# Reshaping a minibinder against a Syntrophus esterase

The starting design is a 69-residue minibinder modelled against an esterase from Syntrophus.

Target sequence: MPRVKIDLPDTFDFSTDIRLRFRDINAGRHLAHDAVLSLAEEARFLFLEHFGYAHLNIEGYGYVAADAAVVYKSQAYFGQVLRIEVAVRDFKRKSCDFVYRLSNRETGQEVARAKTGIVFFDYETQQAVIVPERFRSRFESRSLSAHKN

Starting binder: GVELRYSINPDGDELIVEVDEPVVSRAIIARAIEEFFRRFGLPPDTPFVMLITYDPETNVSTIRFRPEN

The predicted pose of the binder on its target:
């Protein structure tokens, strides 16, 4: 398997701030490493909601989050606010990637990067489907511009 | 409960964790990370990489860990 590397785009499509809560913290009051993908998932939900999509319903289709990668850079602690920046990149015929950067809002210190592979899915047929046209149109041009840079 | 199968790659720099589940829960991730740090003797602040993949043919999810440096 190739080594995991998460390249960040020049610009992100969305940003949200999430305060770390007790459930995000381990016994040592540090951000639990296992919470990072949960925080990314929440940011993805907020991203989709911001652009007018319902949970697991993008233009009549759902999606599955198949693969995930995380690069842990530094610690975060109870009481801190994480800024989570979200971008949709690497469109394929039936899939795309969500890329996340988690940083300390006050200091700018990078805490983690994450990437989740999203496959679009028709619940009734149980089949992968092509990326919904308006979703692709909305975000793919930003992806192409970021790639060229 | 869910049983985790651990192995180390031939080069000795990667912990591999297998589980017979399509979705890897937060609790499983926590157990796997704890074992990674323990087996590799890693200081708590060590940067590292986690990769999760699922094989629908076998119904096995694989979690791979490596220190970043």
């Amino acid at each position: 398997m190739p080594r995991v590397k998460i390249d960040l785009p020049d610009t992100f499509d969305f940003s949200t701030d999430i305060r770390l809560r007790f459930r995000d913290i381990n016994a040592g009051r540090h951000l639990a490493h296992d919470a990072v993908l949960s925080l990314a998932e929440e940011a993805r939900f907020l991203f989709l909601e911001h652009f007018g999509y319902a949970h697991l319903n993008i233009e009549g289709y759902g999606y599955v989050a198949a693969d995930a990668a995380v690069v842990y850079k530094s610690q975060a602690y109870f009481g801190q606010v994480l800024r989570i920046e979200v971008a949709v990149r690497d469109f394929k015929r039936k899939s795309c990637d969500f890329v996340y950067r988690l940083s300390n809002r006050e200091t700018g210190q990078e805490v983690a990067r994450a990437k989740t592979g999203i496959v679009f899915f028709d619940y009734e047929t149980q089949q992968a489907v092509i990326v919904p046209e308006r979703f692709r149109s909305r975000f793919e041009s930003r992806s192409l511009s970021a790639h060229k840079n | 409960g869910v049983e985790l199968r651990y192995s180390i790659n031939p080069d000795g720099d990667e912990l591999i964790v297998e589980v017979d589940e399509p979705v890897v829960s937060r609790a499983i991730i926590a157990r796997a990370i704890e074992e990674f740090f323990r087996r590799f003797g890693l200081p708590p602040d060590t940067p590292f990489v986690m990769l999760i993949t699922y094989d629908p043919e076998t119904n096995v999810s694989t979690i791979r860990f490596r220190p970043e440096n």

The binder's third strand pairs with a target strand, with backbone hydrogen bonds joining Phe48, Met50 and Ile52 to target Tyr72, Val70 and Ala68. Its first helix lies against target His33 and Asp34, and its fourth strand sits by the target's N-terminus. All structures and effects on binding here are computational judgments from a predicted interface, not measurements.

Each variant is built from the best design so far, called the current lead, and compared with it. Residues belong to the binder unless marked as the target's.

## Variant 1

Arg26Gln + Ile29Ser is predicted to bind far worse. In the first helix, Arg26 forms a salt bridge with target Asp34 and a hydrogen bond to the backbone of target Arg23. Glutamine hydrogen-bonds to target Asp34 and Ser38 but has no charge, while the small Ser29 gives up most of isoleucine's packing against that aspartate. Either loss could matter.

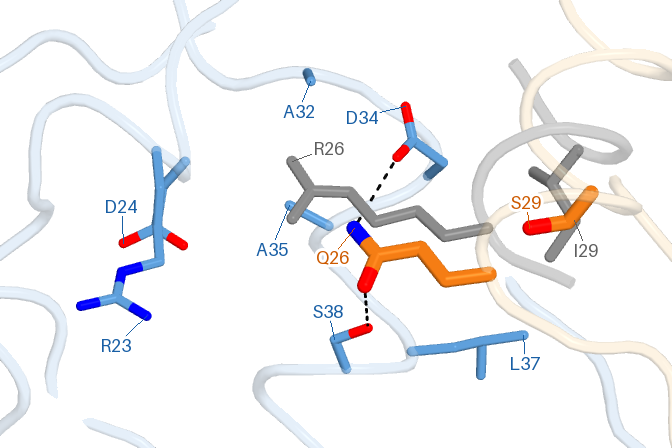
Arg26Gln + Ile29Ser, with old side chains gray, new ones orange, and target residues including Arg23, Asp34 and Ser38 blue. These views use one predicted model apiece and draw its polar contacts as dashes; a bond that most other predictions lack is treated as absent in the text.

## Variant 2

Asp13His + Arg26Lys + Asp45Gly + Phe48Leu is far inferior by the score. Lysine keeps the positive charge yet only grazes target Asp34 and Ser38, suggesting that arginine's reach and branched tip matter. Leu48 retains the contacts of phenylalanine, and loop positions 13 and 45 have little or no target contact.

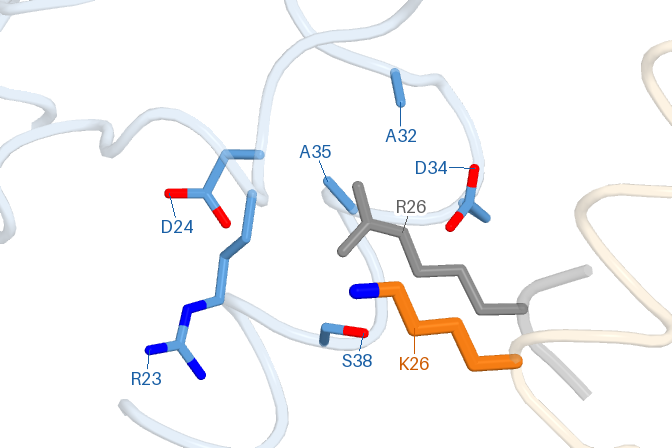
Arg26Lys beside target Arg23, Asp34 and Ser38.

## Variant 3

With Val49Leu + Glu68Arg, predicted affinity is much lower. Leucine rests on target Val4 and Val71, as valine does. The clearer change is in the terminal loop, where the salt bridge from Glu68 to target Lys73 gives way to neighbouring positive charges, which probably repel.

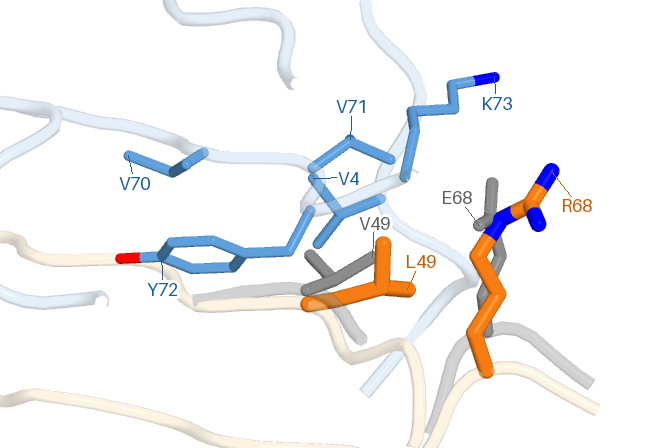
Val49Leu + Glu68Arg with target Val4, Val71 and Lys73.

## Variant 4

Arg26Glu + Met50Ala is expected to bind far worse. The binder cannot be placed reliably, so only the old contacts offer clues. An acid replaces the salt-bridge partner of target Asp34, and alanine removes most of the side chain that covers target Val70 and Tyr72.

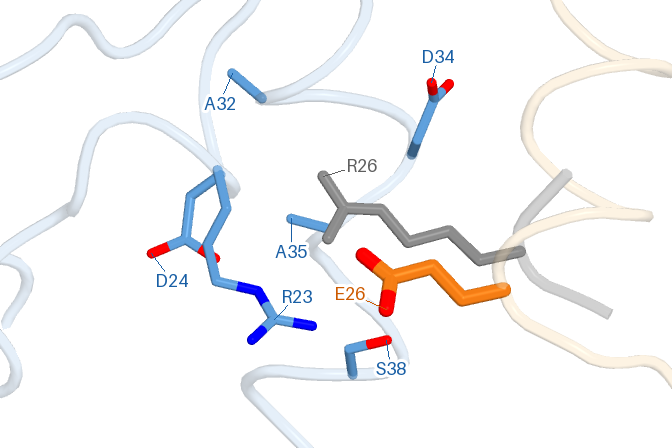
Arg26Glu with target Arg23, Asp24 and Asp34.

## Variant 5

The score rates Arg26Phe + Met50Trp as far inferior, and the binding geometry is uncertain. Phenylalanine cannot reproduce arginine's polar bonds, and tryptophan may be too bulky for the space methionine fills by target Val70 and Tyr72.

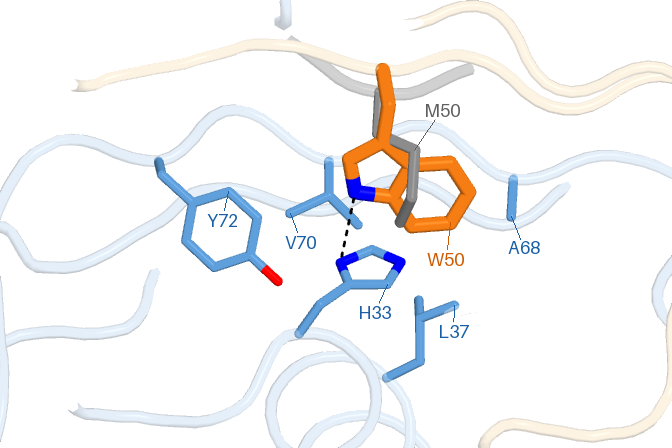
Met50Trp with target Leu37, Val70 and Tyr72.

## Variant 6

Pro44Leu + Met50Ala has much lower predicted affinity. Ala50 keeps the backbone hydrogen bond to target Val70 but loses methionine's packing, so strand pairing alone may be insufficient. Loop position 44 also loses its backbone hydrogen bond to target Gln75, which may add to the cost.

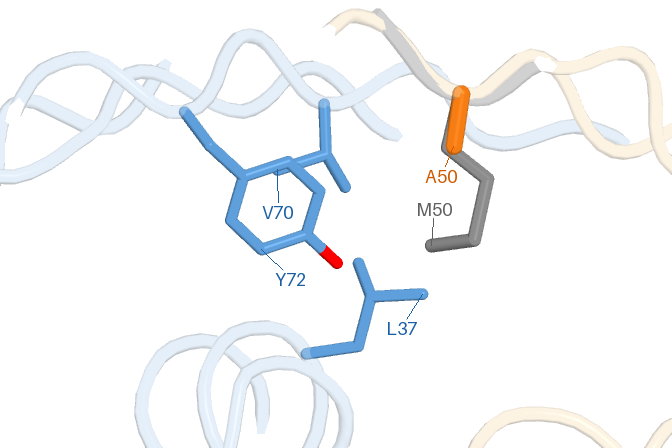
Met50Ala opposite target Leu37, Val70 and Tyr72.

## Variant 7

For Arg26Val + Phe48His, the prediction is far worse binding, with no dependable placement on the target. Valine cannot form the salt bridge to target Asp34, and histidine is more polar than the ring that lies against target His33 and Tyr72. Both are plausible liabilities.

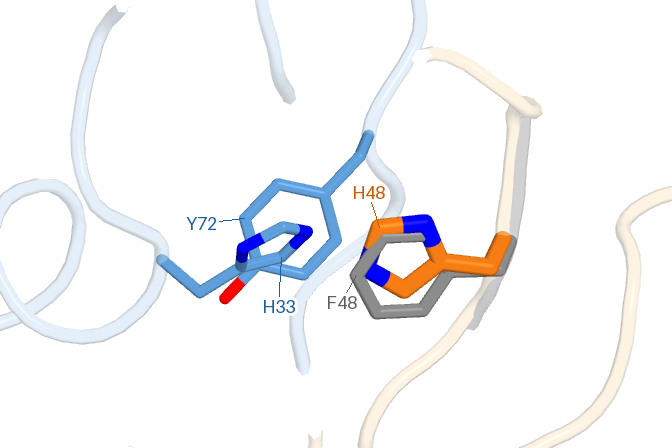
Phe48His with target His33 and Tyr72.

## Variant 8

Asp13Ser + Ile33Gln + Phe48Ile + Ile52Leu is greatly inferior by the score. Gln33 adds a hydrogen bond from the helix to target His33, and position 13 stays out of the interface. Along the third strand, however, Ile48 loses packing with target His33, Leu52 with target Ala68, and Thr53 with target Asp67. The looser fit may outweigh the new bond.

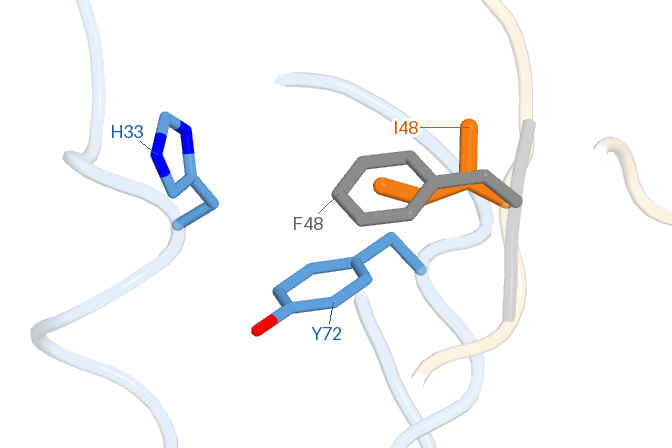
Phe48Ile beside target His33 and Tyr72.

## Variant 9

Pro44Leu + Phe48His is predicted to bind worse. His48 preserves the contacts with target His33 and Tyr72, while Leu44 again lacks the backbone bond to target Gln75. Variant 6 shares Pro44Leu and falls further, suggesting that Met50Ala costs more than Phe48His in this setting.

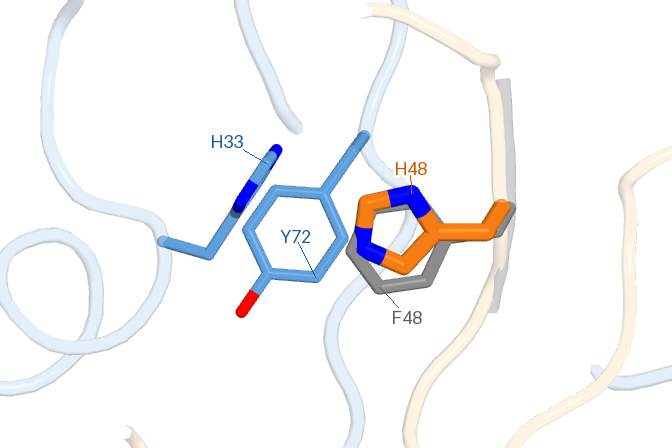
Phe48His alongside target His33 and Tyr72.

## Variant 10

Ile33Glu + Met50Ser + Arg66Lys + Glu68Gln gives much lower computed affinity, and no trustworthy arrangement emerges. The swaps make the hydrophobic contact residues at 33 and 50 polar and remove the charge that pairs with target Lys73. Their individual effects cannot be separated.

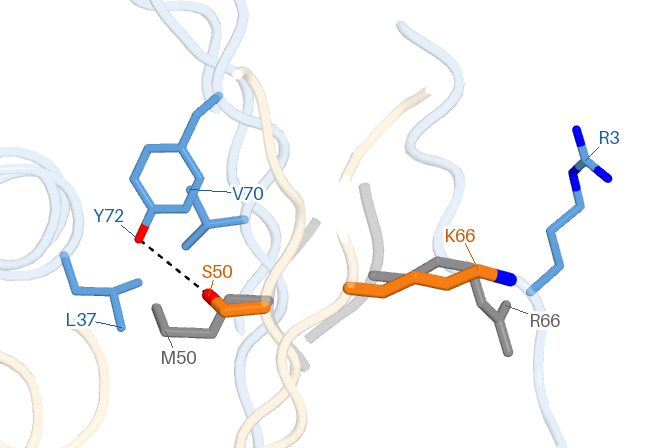
Met50Ser + Arg66Lys with target Arg3, Val70 and Tyr72.

## Variant 11

Phe48Leu + Pro67Val is superior by the score and becomes the current lead. Leu48 keeps the contacts with target His33 and Tyr72, and position 67 makes no lasting target contact before or after. Elsewhere, Glu68 gains packing with target Val71 while Leu51 loses it with target Ala69. These shifts do not clearly explain the gain. Valine may suit the fourth strand better than proline, which lacks a backbone hydrogen-bond donor.

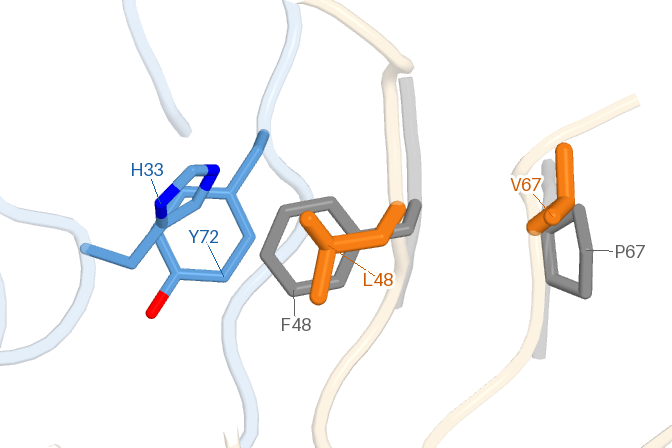
Phe48Leu + Pro67Val, shown with target His33 and Tyr72.

## Variant 12

Ile29Leu + Phe37Tyr + Met50Leu + Leu51Lys is predicted to bind far worse than the new lead. Each swapped residue still meets the target, and Tyr37 adds a hydrogen bond to target His33. However, Thr53 and Tyr54 lose their contacts with target Asp67, hinting that this end of the third strand is less well seated.

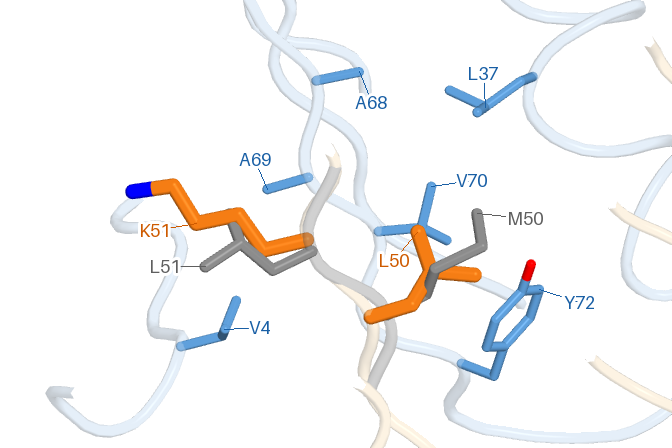
Met50Leu + Leu51Lys near target Val4, Leu37, Val70 and Tyr72.

## Variant 13

Met50Lys + Leu51Ile is far inferior by the score, and the binder's position is unresolved. In the current lead, Met50 lies against target Leu37 and Val70. Burying a charged lysine on that hydrophobic patch would probably be costly, although the swap at 51 may contribute.

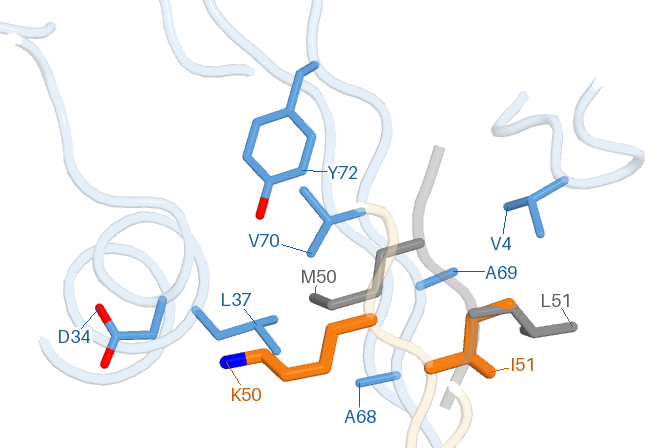
Met50Lys + Leu51Ile with target Val4, Leu37 and Val70.

## Variant 14

With Val49Tyr + Leu51Val, predicted affinity is sharply lower. Both strand positions still touch target Val4, and position 49 still reaches target Val71, so the contacts leave the result unexplained. Variant 3 also enlarges position 49 and fares poorly, which may indicate limited room.

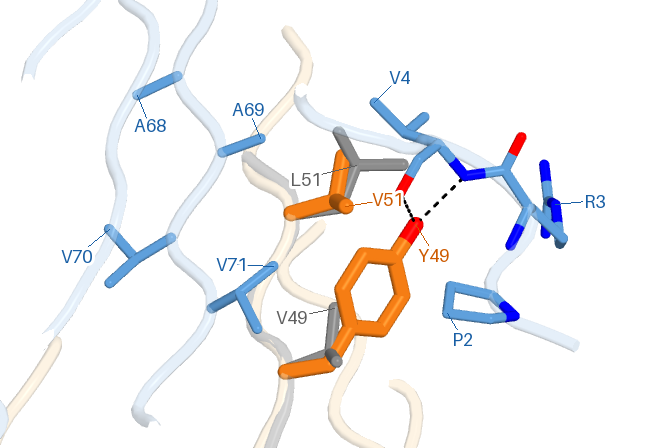
Val49Tyr + Leu51Val beside target Val4, Ala69 and Val71.

## Variant 15

Pro47Val + Leu48Phe is predicted to bind better and becomes the current lead, with Val67 retained. In the loop before the third strand, Val47 packs against target Lys73, which proline only brushes. The restored Phe48 has the same partners as leucine, and Met50 regains target Tyr72. This packing may compensate for losses elsewhere, including the Glu68 salt bridge and Ile52's packing with target Ala68.

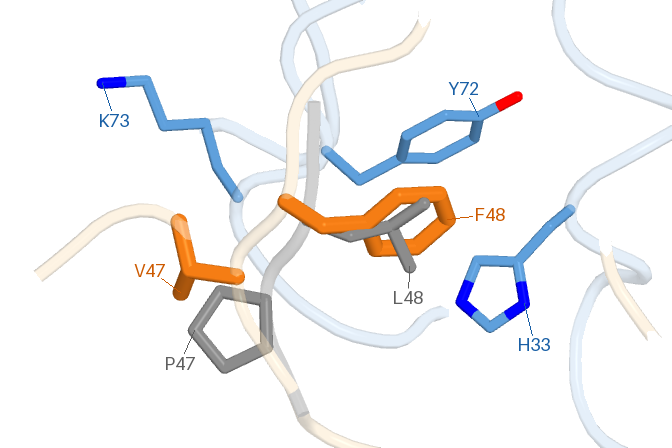
Pro47Val + Leu48Phe with target His33, Tyr72 and Lys73.

## Variant 16

Phe48Tyr + Leu51His is inferior by the score. Tyr48 adds a hydrogen bond to target His33, but Phe37 loses its packing on that histidine. His51 keeps target Val4 and trades target Met1 for Ala69, while Thr53 leaves target Asp67. The added polarity apparently does not repay the lost packing.

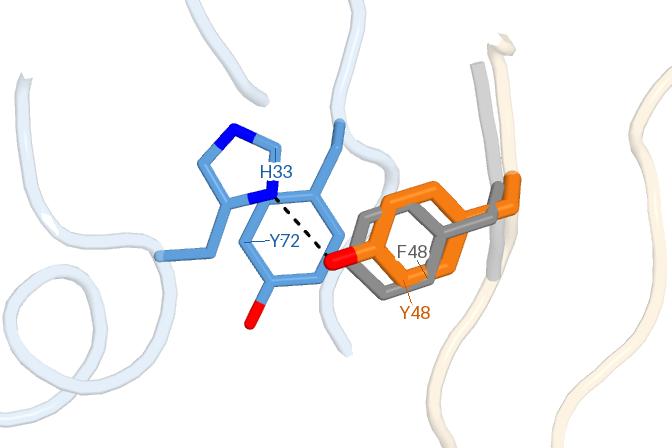
Phe48Tyr next to target His33 and Tyr72.

## Variant 17

Ile29Arg + Val47Ile + Ile52Val + Glu68Leu has lower predicted affinity. Where isoleucine simply rests on target Asp34, Arg29 also hydrogen-bonds to its backbone and to target Ser38, and reaches target Leu37. The other swapped positions change their contacts little, but Met50 loses target Tyr72, and Thr53 and Tyr54 lose target Asp67. Losses along the strand may mask a gain at the helix.

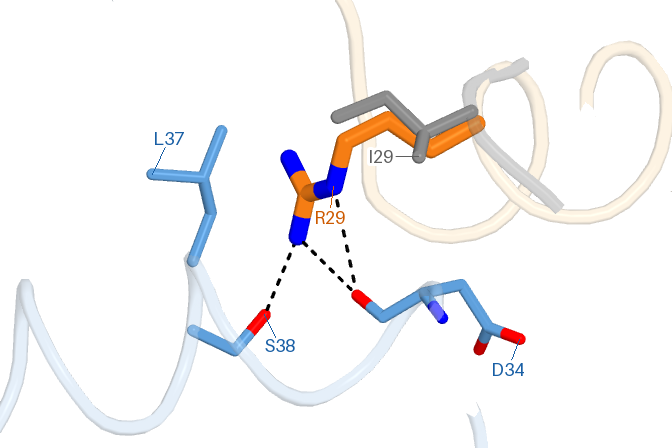
Ile29Arg with target Asp34, Leu37 and Ser38.

## Variant 18

Ile29Arg + Glu34Ser + Val49Ala + Arg66Glu has higher predicted affinity, and all four swaps are kept. Arg29 repeats its contacts from variant 17, this time without those strand losses. Position 66 gives up a hydrogen bond to the backbone of target Met1 for one to that of target Val4, and Glu66 lies against target Arg3, whose charge it should complement. Ala49 keeps target Val4 but loses target Val71, and binder position 34 remains outside the interface. Arg29 and Glu66 are plausible contributors, though neither is tested alone.

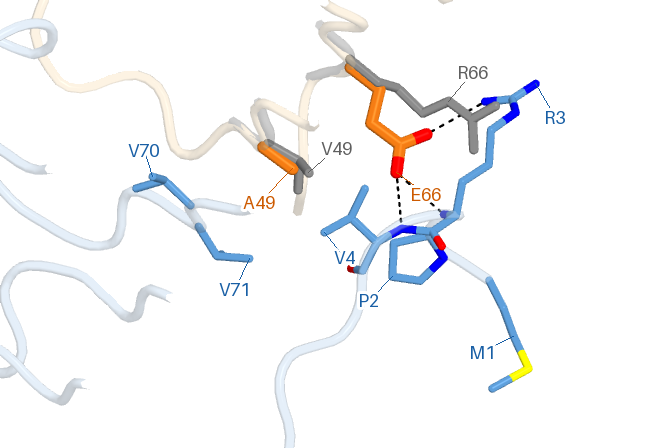
Val49Ala + Arg66Glu near target Arg3, Val4 and Val71.

## What the target wants from a binder

Variant 18 is the best design overall and is predicted to bind far better than the start, with a confidently modelled interface. It carries Ile29Arg + Glu34Ser + Pro47Val + Val49Ala + Arg66Glu + Pro67Val.

Final binder: GVELRYSINPDGDELIVEVDEPVVSRAIRARAISEFFRRFGLPPDTVFAMLITYDPETNVSTIRFEVEN

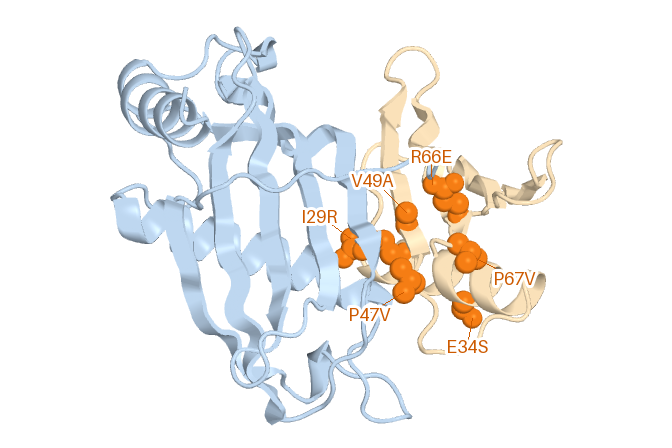
The final complex, with the target pale blue, the binder pale orange and side chains that differ from the start as orange spheres.

Every variant combines swaps, so preferences at single positions are inferences. The predictions favor a binder strand paired with the target from Asp67 to Tyr72, through the backbones of positions 48, 50, 52 and 54. Hydrophobic side chains accompany that pairing: methionine at 50, phenylalanine or leucine at 48, leucine at 51, a compact alanine or valine at 49, and valine at the preceding position 47.

On the helix, they favor arginine at 26 for the salt bridge with target Asp34, probably arginine at 29 to reach target Ser38, and hydrophobic Ile33 and Phe37 against target His33. In the fourth strand, glutamate at 66 appears to suit target Arg3, with valine at 67 as possible structural support.

The predictions disfavor designs that replace Arg26 or Met50, enlarge position 49, put leucine at 44, or set a positive charge beside target Lys73. They also give no support to adding hydrogen bonds to target His33 at the expense of hydrophobic packing.